# Side-chain swaps in a nanobody against an REase AHJR-like domain

A tryptophan on a β-strand stood out in this site, which also included valines, an isoleucine and several acidic residues. The target was a cyanobacterial REase AHJR-like domain-containing protein, and the binder a nanobody. Every structure and binding effect here was computed rather than measured.

Target sequence: MTHQENRSPLEHRRLLRLAKEYQEKGFEVILDPSPDDLPPDLAGCSLDLVAVSTDKTIAAEVRSRETLALNGSEDLRHISEKVQMLPGWEFELVITNPRKKSHAHKGQTDD

Starting nanobody: QVQLQESGGGLVQAGGSLRLSCAASGNTFSTKPYGWYRQAPGKEREFVAAILSSGVTNYADSVKGRFTISRDNAKNTVYLQMNSLKPEDTAVYYCASLPALYWGQGTQVTVSS

Numbering runs sequentially along each chain, not by an antibody scheme. All swaps were in the binder, each made on the baseline, the best design so far.

## P to R at position 99

This CDR3 swap was predicted to be harmful. Proline had rested against target V50, V52, T57 and W89, whereas arginine yielded no reliable pose. A long, charged side chain probably suited this largely nonpolar patch poorly.

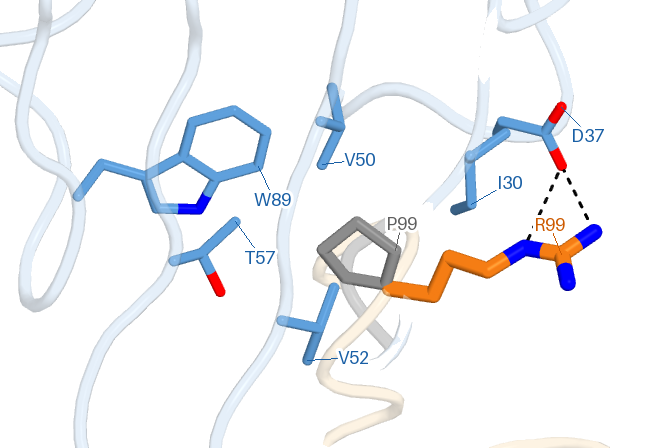
P to R at position 99 near target V50, V52 and W89, with the old side chain gray, the new one orange and target residues blue. Each close-up shows one of several predicted models, with close polar atoms joined by dashes; only those that persist from model to model count as bonds in the text.

## A to E at position 100

Predicted binding was unchanged, so the baseline stayed. Glutamate leaned on target L38 as alanine had, while binder P99 lost touch with target T57. The added charge found no partner.

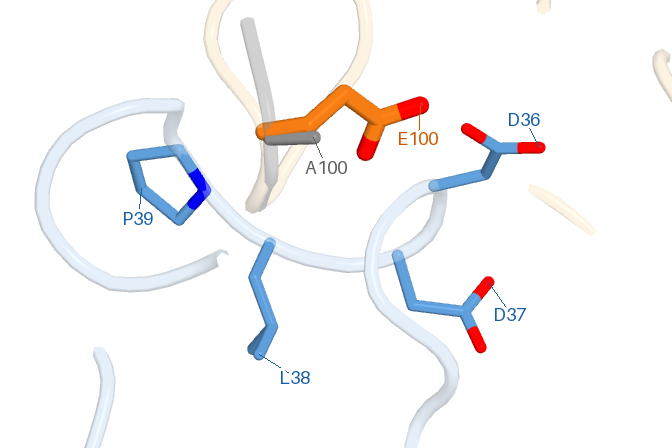
A to E at position 100, beside target D36 to P39.

## L to S at position 52

This CDR2 design scored below the baseline. Leucine had lain against target E28 and T54; with serine, the complex could not be modelled confidently. Serine may have been too small to cover that surface.

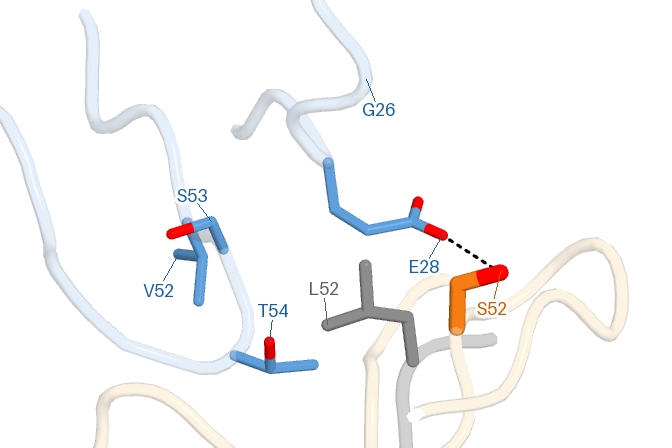
L to S at position 52, near target E28 and T54.

## S to N at position 54

The swap was predicted to be harmless, though not kept. Serine's backbone hydrogen bond to target E28 gave way to a glancing contact, while binder P33 gained contact with E28, possibly compensating.

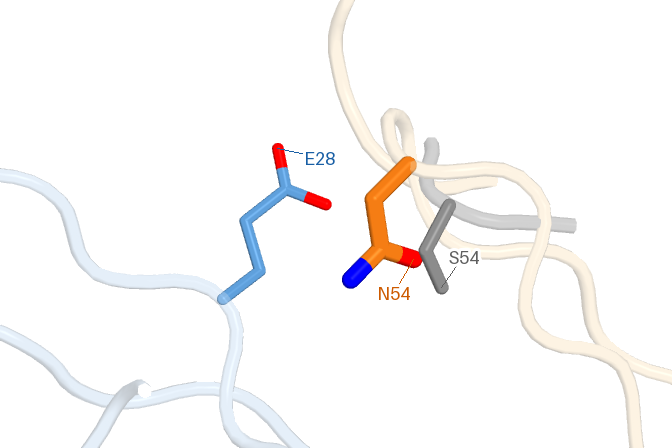
S to N at position 54, with target E28.

## L to R at position 52, A to K at position 100

Together these reduced predicted binding. The old residues had touched target E28, T54 and L38, and the variant had no dependable pose. Nearby acids evidently did not guarantee a benefit from positive charge, though neither swap could be blamed individually.

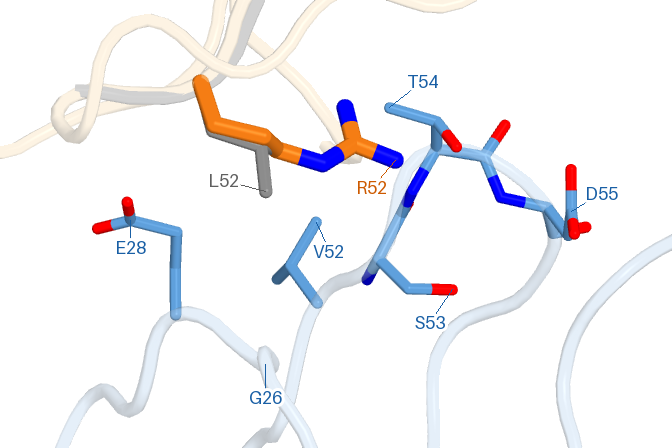
L to R at position 52 near target E28 and T54, with the variant laid onto the earlier design's pose.

## N to T at position 58

Threonine was expected to reduce affinity. Asparagine had sat against target T54, and the variant's placement was uncertain. Threonine's branch near the backbone may have fitted awkwardly.

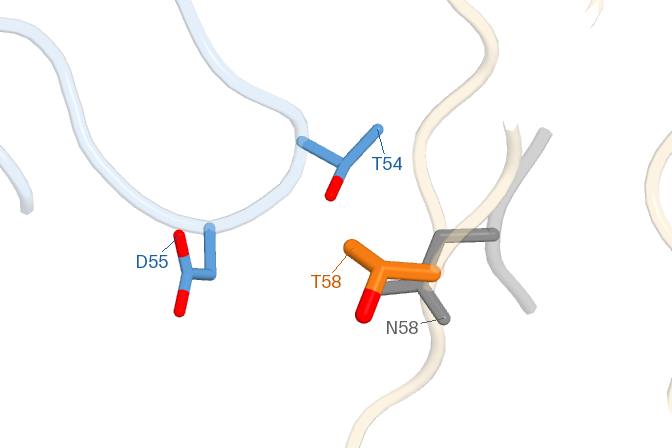
N to T at position 58, near target T54 and D55.

## P to R at position 33, L to M at position 101

This design scored far above the baseline and replaced it. In CDR1, proline had touched target V52. Arginine kept that contact, reached target I30 and formed a salt bridge with E28, pairing a nonpolar stem with a charged tip. Neither residue at 101 contacted the target steadily. Arginine was thus the likelier cause, but the swaps were never separated.

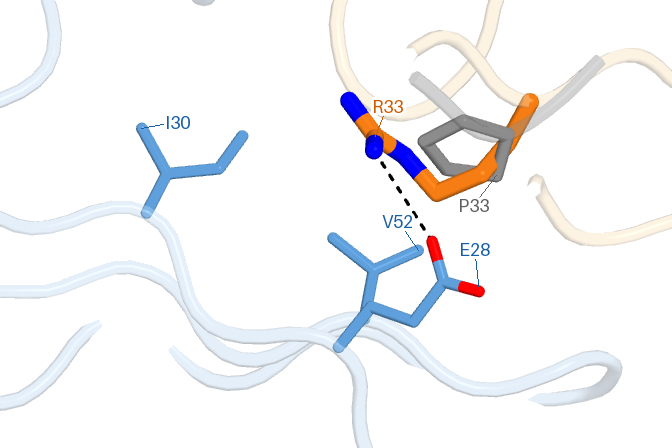
P to R at position 33, with target E28, I30 and V52.

## A to Q at position 100

Predicted binding improved, and glutamine was carried forward. It preserved the contacts alanine now made with target D37 and L38, and added a hydrogen bond to the backbone of D36. Its amide can donate such a bond, which plausibly explained why it helped where glutamate had not.

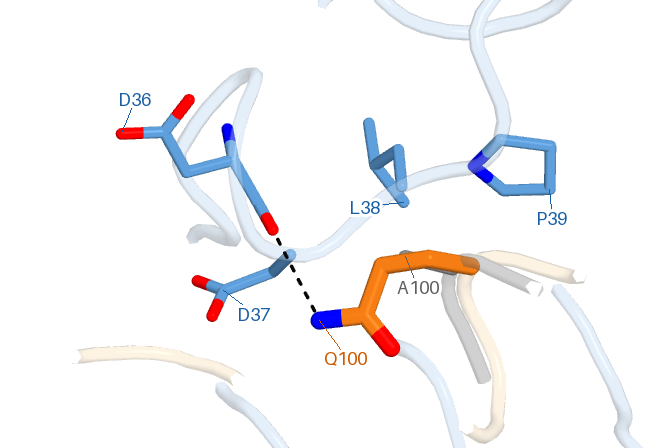
A to Q at position 100, beside target D36, D37 and L38.

## V to S at position 56

This CDR2 design scored level with the baseline and was set aside. Both residues only grazed target T54, suggesting a peripheral position.

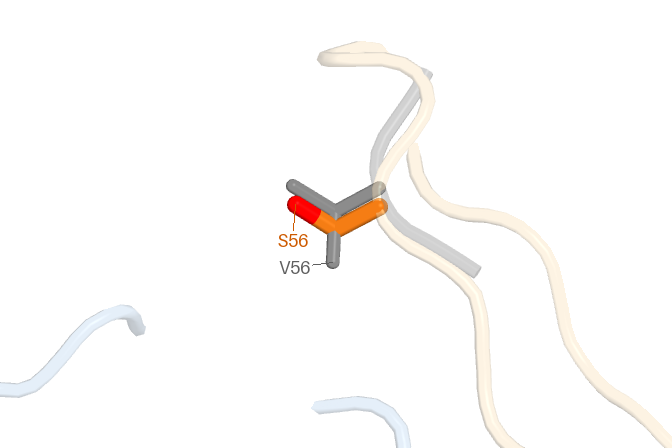
V to S at position 56, with no target residue close enough to draw.

## L to V at position 52, S to G at position 54

The pair was predicted to be very harmful. Valine still touched target S53 and T54 but no longer reached E28, and glycine kept only the backbone bond to E28. Binder K32 settled against target E28, I30 and V52, but the R33 salt bridge, the Q100 hydrogen bond and binder S30's contact with target D36 disappeared. Shortening both side chains seemed to unsettle the wider interface.

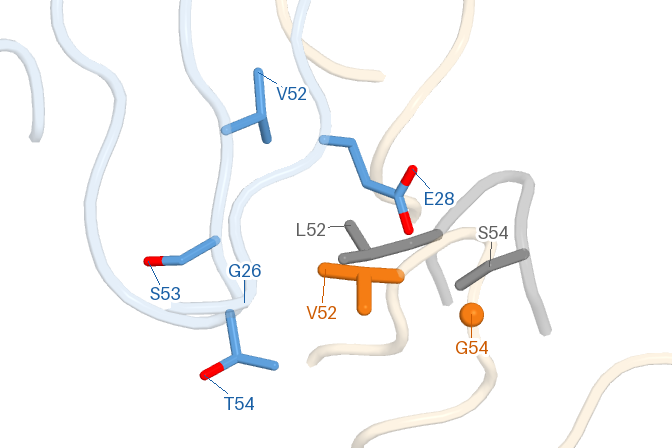
L to V at position 52 and S to G at position 54, near target E28, S53 and T54.

## N to D at position 27, L to M at position 52

This combination scored below the baseline. In CDR1, aspartate lost asparagine's hydrogen bond to target D36, perhaps through repulsion. Methionine kept leucine's partners and added target V52, yet binder S54 lost its side-chain bond to target E28, and binder S30 left D36. Broader contact did not ensure a better fit.

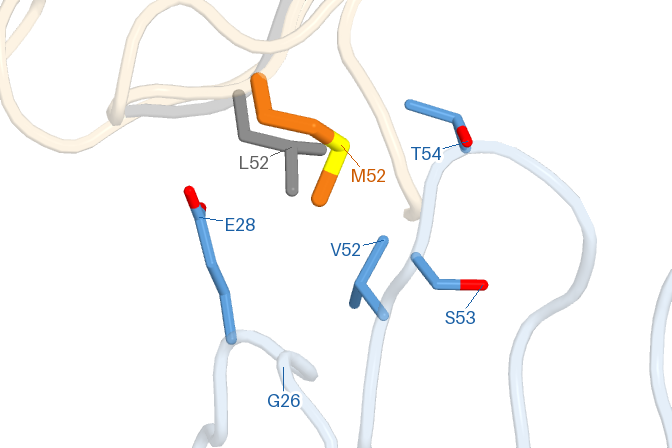
L to M at position 52, near target E28, V52, S53 and T54.

## N to D at position 27, S to E at position 54

Predicted binding held steady, and the baseline stayed. Both new acids traded a hydrogen bond for a nearby like charge, D27 at target D36 and E54 at target E28, although E54 kept its backbone bond. The contacts did not explain this tolerance, which hinted that methionine had been the previous design's problem.

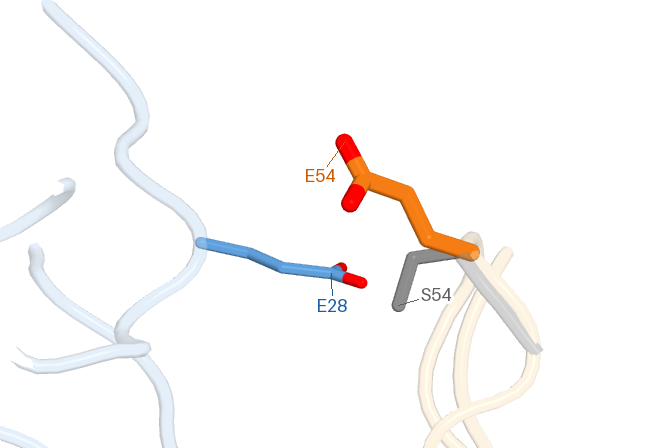
S to E at position 54, with target E28.

## L to N at position 52

Asparagine was expected to reduce affinity sharply. The binder adopted a different pose, in which position 52 abandoned target E28, S53 and T54 and hydrogen-bonded to D37. Leucine's nonpolar shape had probably helped hold the original arrangement.

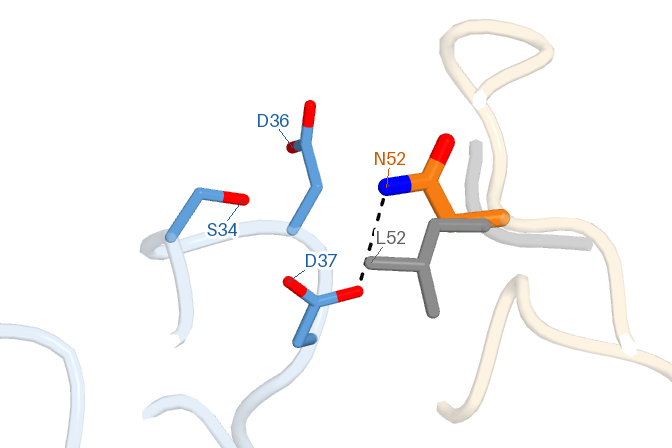
L to N at position 52 near target S34, D36 and D37, with the old binder laid onto the new pose.

## P to D at position 99

Predicted binding fell steeply. Proline had nestled among target I30, V50, V52 and W89, while aspartate left no trustworthy pose. Burying a carboxylate there would likely be costly.

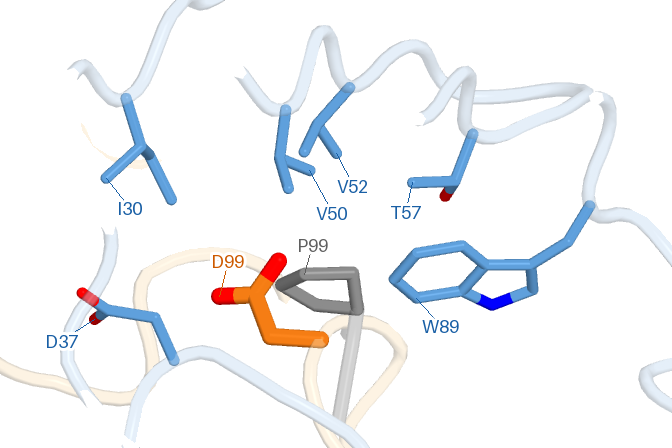
P to D at position 99, among target I30, V50, V52 and W89.

## N to G at position 58

Glycine was predicted to be helpful and joined the baseline. Asparagine had by now been hydrogen-bonding to target T54 and D55, whereas glycine merely brushed T54, so the contacts did not explain the gain. Relief of crowding would fit both this result and threonine's, but remained a guess.

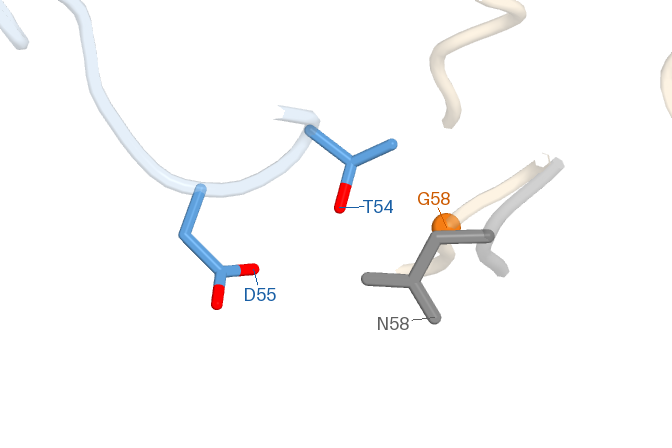
N to G at position 58, near target T54 and D55.

## Q to F at position 100

This design scored far below the baseline. Phenylalanine touched target L38 and P39 but lost D37 and the hydrogen bond to D36. Binder S30 and Y102 also lost their contacts with target D36 and P40, respectively, although R33 leaned further onto target E28. Since small alanine had been tolerated, the ring's bulk probably mattered beyond the missing bond.

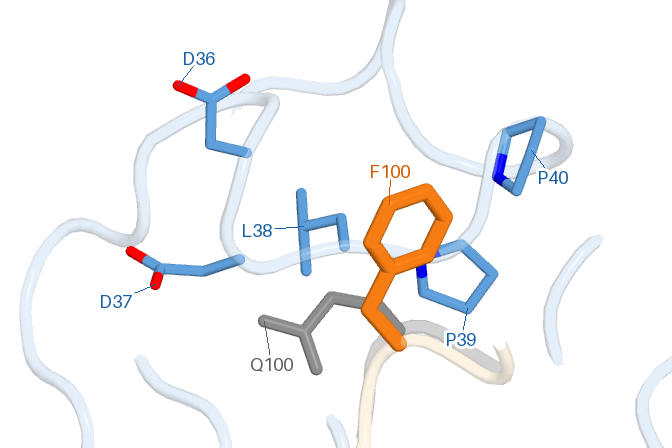
Q to F at position 100, beside target D36 to P40.

## P to A at position 99

Alanine was predicted to be strongly harmful. Of proline's partners, target I30, V50, V52 and W89, it kept only W89. Binder Q100 slipped off target L38 and binder S30 off D36, while R33 gained contact with target E28. Being nonpolar was apparently insufficient: proline's ring probably both filled the patch and stiffened the loop.

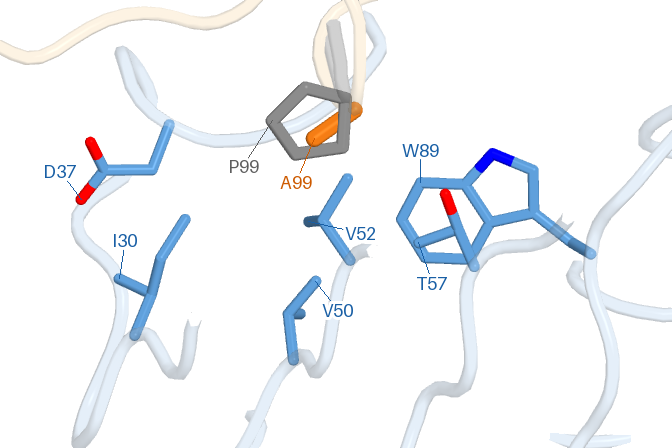
P to A at position 99, among target I30, V50, V52 and W89.

## The best design

The best design carried R33, G58, Q100 and M101. It scored far above the starting nanobody, with a confidently predicted interface.

Final sequence: QVQLQESGGGLVQAGGSLRLSCAASGNTFSTKRYGWYRQAPGKEREFVAAILSSGVTGYADSVKGRFTISRDNAKNTVYLQMNSLKPEDTAVYYCASLPQMYWGQGTQVTVSS

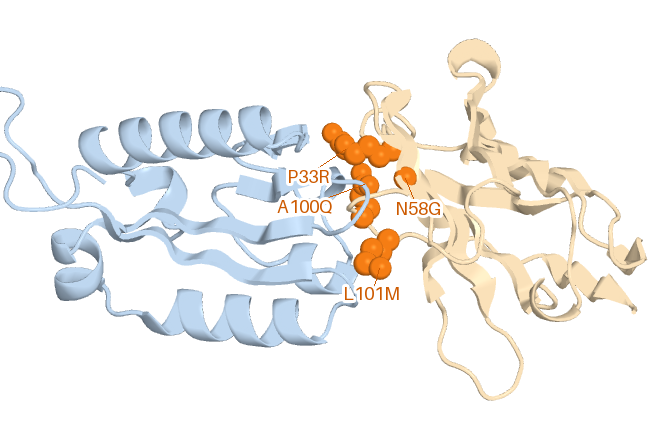
The final complex, with the target pale blue, the binder pale orange and side chains that differ from the start as orange spheres.

## What this target wanted

The predictions favored proline at binder position 99, filling the patch of target I30, V50, V52 and W89, and leucine at 52, against target E28, S53 and T54. Every design that replaced either scored lower.

Around target E28, they favored a salt bridge from binder R33, introduced alongside M101, with hydrogen bonds from binder S53 and S54. At binder position 100, they preferred a slender, neutral donor able to reach the backbone of target D36. Glycine did best at 58, while 27, 54 and 56 appeared more forgiving.

The changes to avoid were charged or smaller residues at 99, polar or reshaped side chains at 52, an aromatic ring at 100 and threonine at 58.